Engineer: The target is basic phospholipase A2 PC1 from Laticauda colubrina.

Target sequence: NLVQFSELIQCVNKGKRATYHYMDYGCYCGKGGSGTPVDALDRCCKTHDDCYGQAEKKGCFPLLSLYNFACFPGAPQCGKGNTCQRFVCACDLKAALCFAKSPYNNNNYNIDIKKKCQTLIYMRLQTQ

Starting minibinder sequence: MSEEAKRRIESLLQQLLAELEARGLEGEAHFVLSVAQRQISKYARRHGHDPEAVDDYAQRVAEELLEDLRRRLQ

Structure prediction before any mutation:
């Protein structure tokens, strides 16, 4: 679940960056969920969103599903589990690793979603 | 938005907060509830619900829960 996601992020980051830095970044980390990702970190978040969407299509519940993982410093691993547990854990692990290897640009924290992250529907209405 | 949808949002965010408290991870509450709010909104969009109304309600619930947590930790 999302509590475990925060634990995975901390496991990989070893406290270098508090998780709150990832809750309002770019178009996909936290707020928004539309538009073109602004950088590599934002792409991590979009991929994570898409991964959760795929889990939901399989009948999984990513927000509350508990899974098994072990935190080896810098090298967390997903443990045994059913199909949903393994899939959701993989979503969260990939995002945590992606965050750790992606540059953090302070200019992309708390951006103007309405200006920089326009939806496809909004763009279509404006061109008619 | 239906009262049933409101109850489901509240229950989900309360369960996440309760799990944080049970694990001694209160410092992660802001991140976890903010991400939960966003994922609830995305779920609403994928399933044809009004994502803006869902997002606004989830935000208010998350803010109330964070404020309540702050008071308990004083």
């Amino acid at each position: 679940n999302l509590v475990q996601f925060s634990e995975l992020i901390q496991c990989v980051n070893k406290g270098k960056r508090a998780t709150y830095h990832y809750m309002d970044y770019g178009c996909y980390c936290g707020k928004g969920g539309s538009g073109t990702p602004v950088d590599a970190l934002d792409r991590c978040c979009k991929t994570h969103d898409d991964c959760y969407g795929q889990a939901e299509k399989k009948g999984c519940f990513p927000l509350l599903s508990l899974y098994n993982f072990a935190c080896f410093p810098g090298a967390p691993q997903c443990g045994k589990g059913n199909t949903c547990q393994r899939f959701v854990c993989a979503c969260d692990l990939k995002a945590a690793l992606c965050f750790a290897k992606s540059p953090y640009n302070n200019n992309n924290y708390n951006i103007d979603i309405k200006k920089k992250c326009q939806t496809l529907i909004y763009m279509r209405l404006q061109t008619q | 938005m239906s009262e049933e949808a409101k109850r489901r949002i509240e229950s989900l965010l309360q369960q996440l907060l309760a799990e944080l408290e049970a694990r001694g991870l209160e410092g992660e509450a802001h991140f976890v509830l903010s991400v939960a709010q966003r994922q609830i909104s995305k779920y609403a969009r994928r399933h044809g619900h009004d994502p803006e109304a869902v997002d606004d309600y989830a935000q208010r619930v998350a803010e109330e829960l964070l404020e309540d947590l702050r008071r308990r930790l004083q």

Analyst: Every structure and outcome here is a computed prediction, with no binding measurements behind it.

Engineer: In the first trial, does the binder with F31H/Q39R hold the target more tightly or more loosely than the starting baseline?

Analyst: Far more loosely, by prediction. In binder helix 2, F31 sits among target F5, S6, I9, T19, Y22 and M23, while binder Q39 hydrogen-bonds to target D49. The variant cannot be placed reliably, so its contacts are unknown. Histidine may be too polar for that largely hydrophobic pocket, or arginine too bulky for its site.

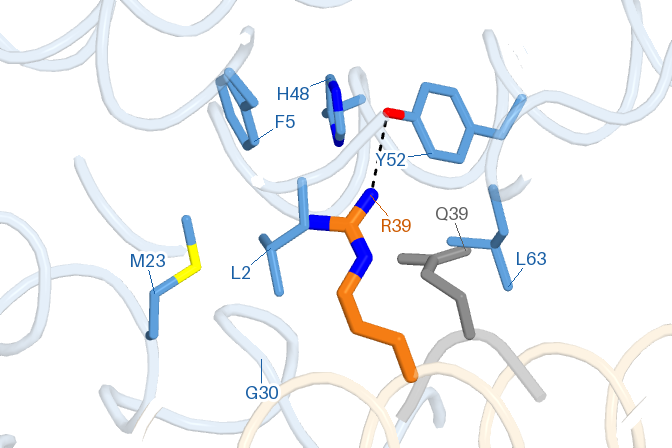
Q39R near target L2, Y52 and L63, with the old side chain gray, the new one orange and target residues blue. The close-ups each come from a single predicted structure, whose polar contacts are dashed; the discussion ignores those that don't recur across predictions.

Engineer: Does E28Q strengthen or weaken the complex?

Analyst: It is predicted to do neither, so the baseline stays. Glutamine keeps glutamate's packing against target S6, Q10 and T19 and its hydrogen bond to T19, adding one to Q10. The negative charge appears dispensable.

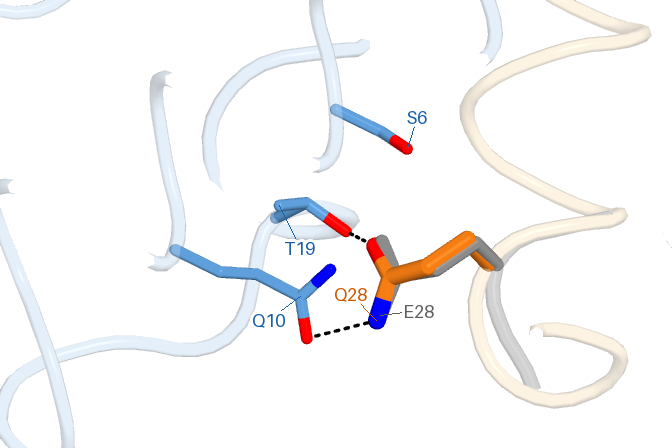
E28Q beside target S6, Q10 and T19.

Engineer: Does L12I/E19I leave binding intact?

Analyst: Yes, and predicted binding improves, making this the baseline. In helix 1, binder position 12 shifts from target L63 and L64 to F61. Position 19 gives up a hydrogen bond to target N1 but stays against V3, a nonpolar neighbor that may suit isoleucine better than glutamate. Either substitution could supply the gain.

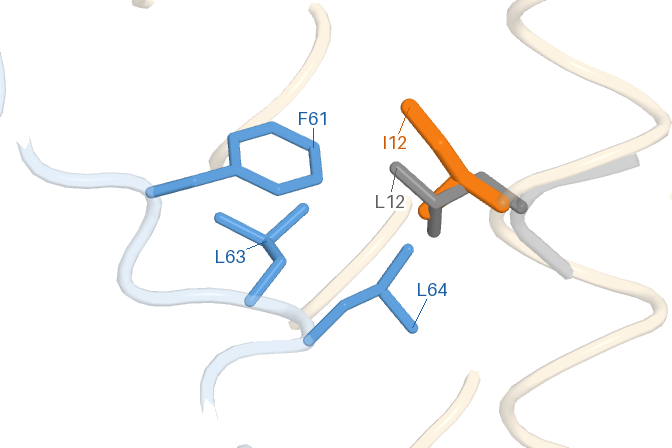
L12I with target F61, L63 and L64.

Engineer: Is the E28I/H30P variant a stronger binder than the baseline?

Analyst: No, it is predicted to be far weaker. Binder I28 loses the hydrogen bond to target T19 and only grazes S6, Q10 and T19. Binder P30 still meets target M23, but proline lacks a backbone amide hydrogen and may disturb helix 2. Both changes could contribute.

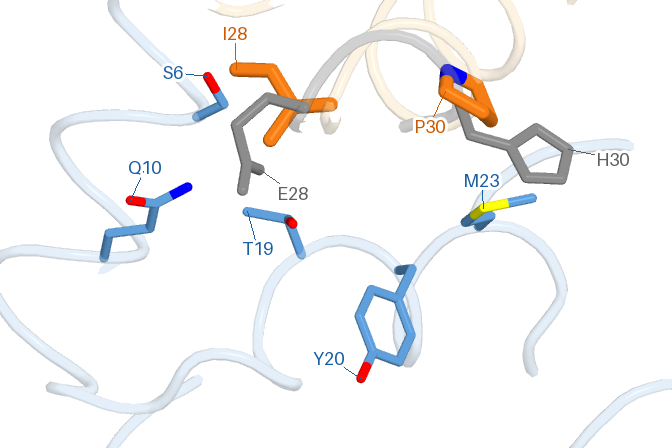
E28I/H30P near target S6, Q10, T19 and M23.

Engineer: Does L20A/A62K make binding tighter or looser?

Analyst: Tighter in the model, and both substitutions carry forward. Binder L20 rests against target V3, which alanine hardly reaches. Position 62, in helix 3, has no lasting target contact with either side chain. The contacts do not explain this gain.

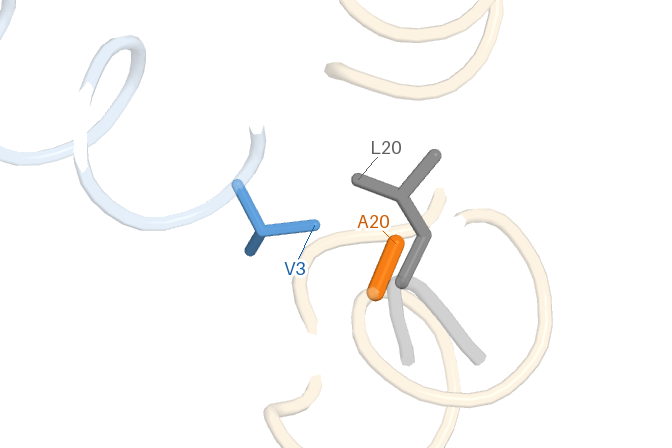
L20A beside target V3.

Engineer: Does A36I/H47K strengthen or weaken the complex?

Analyst: It weakens the predicted complex greatly. Binder A36 only brushes target L2 and L63, whereas isoleucine presses against L2. Binder K47 loses histidine's hydrogen bond to target E56. Other contacts shift too, with binder E28 losing its hydrogen bond to target T19, so added bulk may be displacing helix 2.

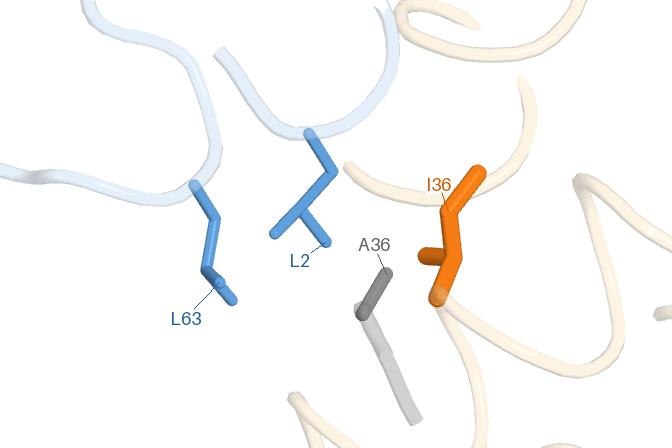
A36I with target L2 and L63.

Engineer: Does H47S alone leave binding intact?

Analyst: Yes, predicted binding is essentially untouched, and the baseline stays. Serine also gives up the hydrogen bond to target E56, so that bond seems expendable. This points toward A36I in the previous trial, though a penalty specific to lysine remains possible.

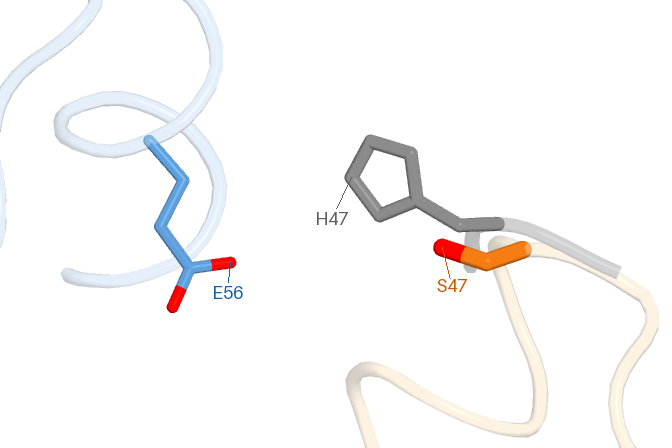
H47S near target E56.

Engineer: Is the I19T/A36L variant a stronger binder?

Analyst: No, it is computed to be far weaker, with no dependable placement on the target. Threonine puts a polar group where binder I19 meets target V3, and leucine enlarges position 36 near target L2 and L63. Crowding at 36 would fit both larger residues tried there, but neither appears alone.

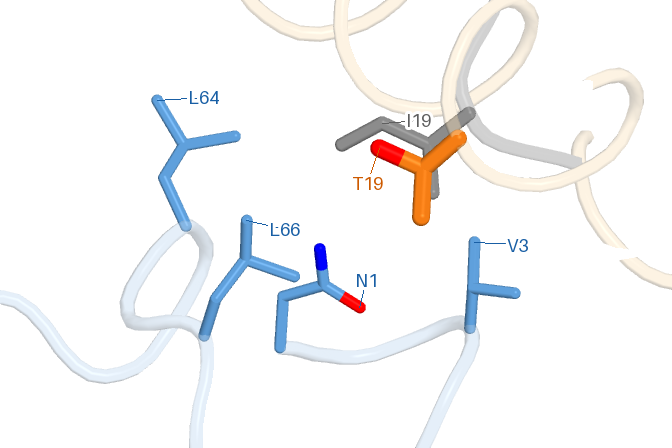
I19T with target N1, V3, L64 and L66.

Engineer: Does the K42L variant bind more tightly or more loosely?

Analyst: More tightly, by prediction, and it becomes the baseline. Leucine in helix 2 keeps lysine's packing against target D49 without the salt bridge. Binder R45 gains a hydrogen bond to the backbone of target G33, while binder R38 loses one to target G30. Since R38 already pairs with target D49, a second positive charge may not repay the cost of shedding its water.

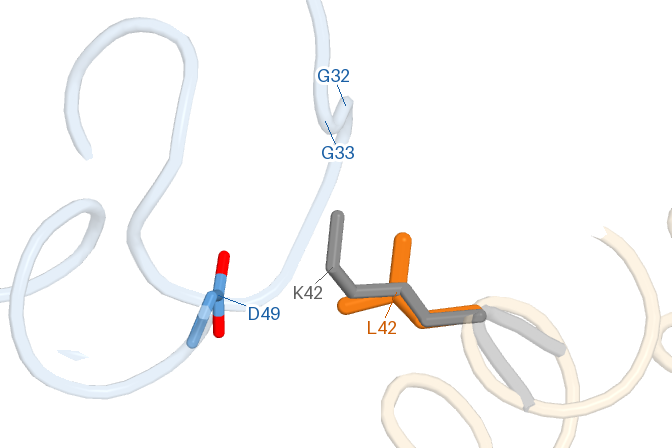
K42L beside target G32, G33 and D49.

Engineer: Does L25Y/R46Y strengthen or weaken the complex?

Analyst: It weakens it in the model. Tyrosine at binder loop position 25 keeps the contact with target E7 and adds V3. At 46, tyrosine loses the salt bridge to target E56 and finds no steady partner. That loss is a plausible cause, though the two effects cannot be separated.

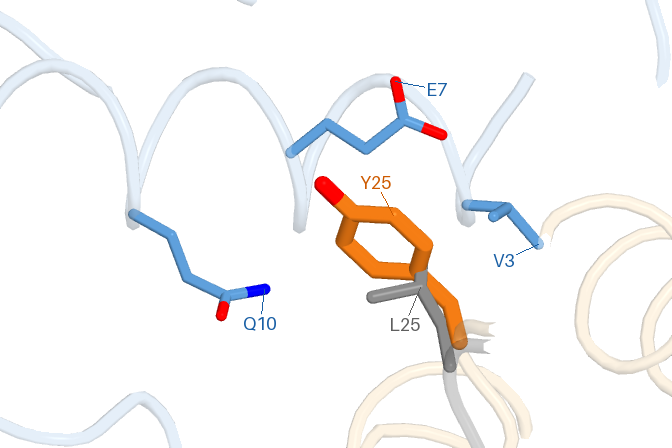
L25Y near target V3, E7 and Q10.

Engineer: Does F31Y/Y43F leave binding intact?

Analyst: Yes, expected binding is about the same, and the baseline holds. Binder Y31 occupies phenylalanine's pocket, trading contact with target F5 for Y22. Binder F43 lies against target E56 as tyrosine does. Keeping the rings may matter more than the hydroxyls.

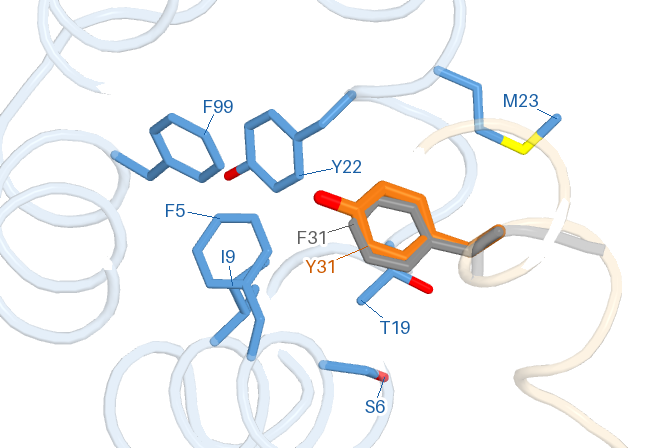
F31Y among target F5, S6, I9, T19, Y22 and M23.

Engineer: Is the R8W variant a stronger binder?

Analyst: No, it is predicted to be equivalent and is not kept. Binder R8 has no lasting target contact, while tryptophan reaches target F61. An added contact does not always bring a gain.

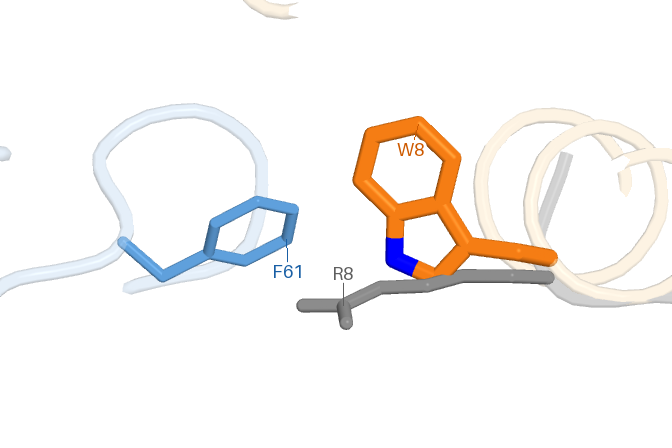
R8W beside target F61.

Engineer: Does R23P/F31Y make binding tighter or looser?

Analyst: Far looser, by prediction. Proline removes binder R23's salt bridge with target E7 and may distort the end of helix 1. Binder E28 also loses a hydrogen bond to target S6. Binder Y31 keeps most pocket contacts and is tolerated alongside Y43F, so proline is the likelier cause.

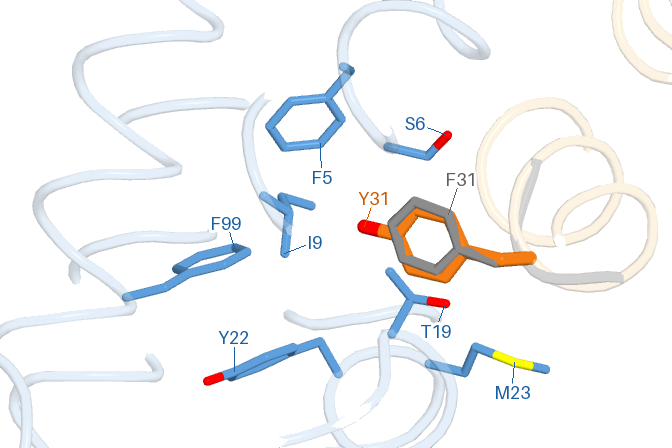
F31Y with target F5, S6, I9, T19 and M23.

Engineer: Does R8I/R45K strengthen or weaken the complex?

Analyst: Neither, in the model, so the baseline stays. Binder position 8 still has no steady partner. Lysine at 45 only skims target G33, losing arginine's hydrogen bond to its backbone. That bond therefore seems unlikely to explain the gain from K42L.

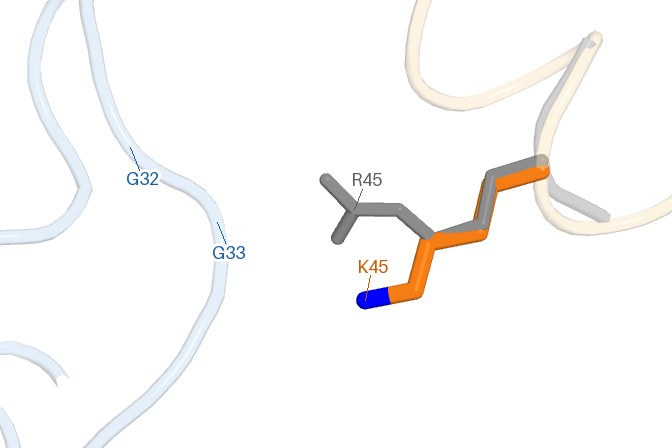
R45K near target G32 and G33.

Engineer: Does A20F/F31R leave binding intact?

Analyst: No, it severely impairs predicted binding. Binder F20 restores packing against target V3. Binder R31 loses target F5, S6, I9 and M23, instead hydrogen-bonding to target Y109 and the backbone of T19 and Y20. These bonds probably cannot replace a buried aromatic ring, although bulk at 20 may also hurt.

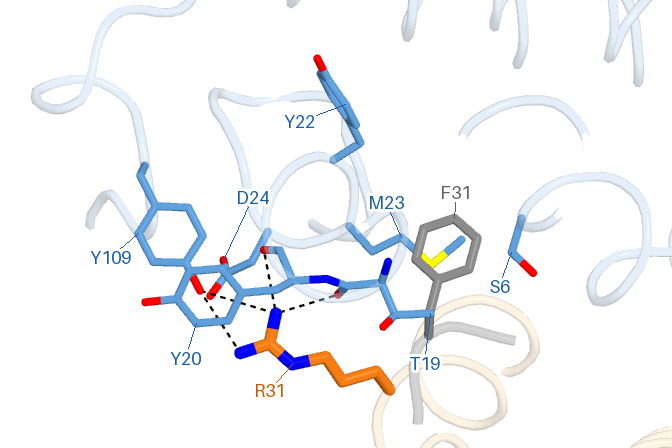
F31R with target T19, Y20, M23 and Y109.

Engineer: Is the R38T/R45N variant a stronger binder?

Analyst: No, it is computed to be equivalent and is not carried forward. Binder T38 loses the salt bridge to target D49 and the contacts with Y28, but hydrogen-bonds to the backbone of target G30 and K31. Binder N45 lets go of target G33. Threonine's hold on that loop may be enough.

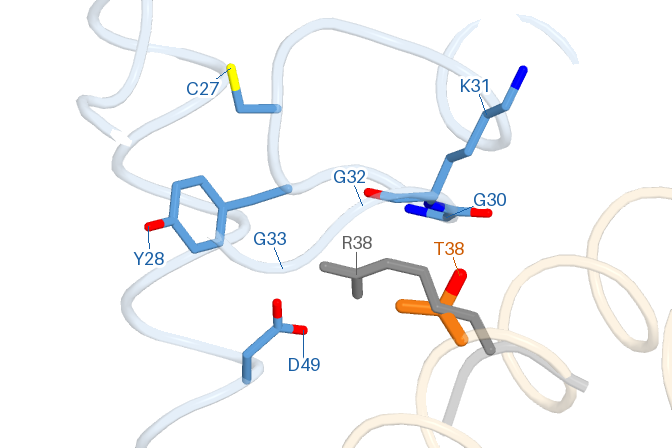
R38T beside target Y28, G30, K31 and D49.

Engineer: Does the L16M/L25I variant bind more tightly or more loosely?

Analyst: Far more loosely in the prediction. Binder M16 keeps leucine's contacts with target L2 and L64, and binder I25 keeps target E7 while adding V3. Elsewhere, binder I12 loses target F61, and binder R46 gains a hydrogen bond to the backbone of target D49. These modest shifts do not readily explain so large a drop.

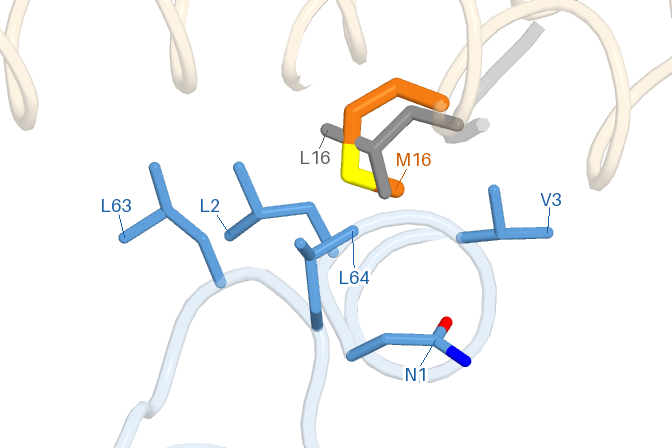
L16M near target L2, V3, L63 and L64.

Engineer: Does Y43H strengthen or weaken the complex?

Analyst: It is expected to do neither, and the baseline stays. Histidine hydrogen-bonds to target E56 where tyrosine leans against it. Binder position 43 appears to accept each ring tried.

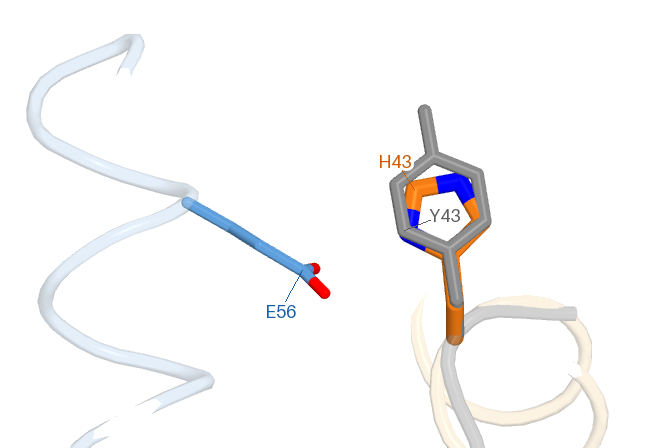
Y43H beside target E56.

Engineer: Which design ranks best overall?

Analyst: The one carrying L12I/E19I/L20A/K42L/A62K. It is predicted to bind far better than the start, with a confidently modelled interface.

Its sequence: MSEEAKRRIESILQQLLAIAEARGLEGEAHFVLSVAQRQISLYARRHGHDPEAVDDYAQRVKEELLEDLRRRLQ

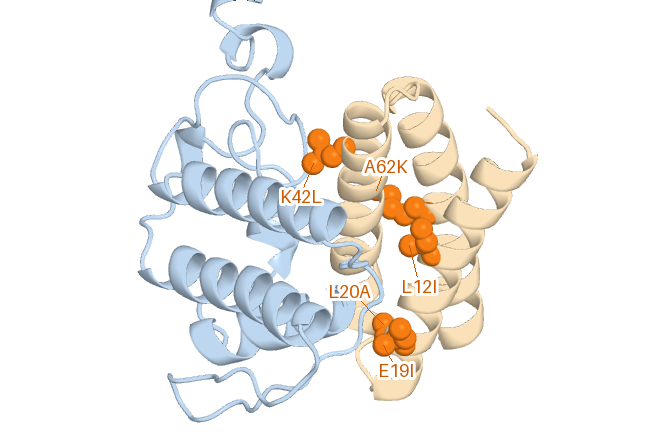
The whole final complex, with the target pale blue, the binder pale orange and side chains that differ from the start as orange spheres.

Engineer: What does this target want from a binder?

Analyst: The predictions favor a hydrophobic face spread across two helices. Binder position 31 suits phenylalanine or tyrosine, set against target I9, T19 and M23. Binder I12, L16, I19, V32 and V35 supply aliphatic side chains for target L2, V3, F61 and L64. At binder position 42, leucine is favored over lysine, even beside the target's acidic D49.

Around that face, the predictions favor glutamate or glutamine at binder position 28 to hydrogen-bond with target T19. The best design also retains R23, Q39 and R46, which meet target E7, D49 and E56 respectively, though their individual worth is unresolved. Binder positions 8, 38, 43, 45 and 47 allow some variation.

The predictions lean toward alanine at binder positions 20 and 36 and leucine at 16 and 25. They argue against histidine or arginine at 31 and against proline in the interface helices. These cautions are inferred from paired substitutions, so the share of each remains uncertain.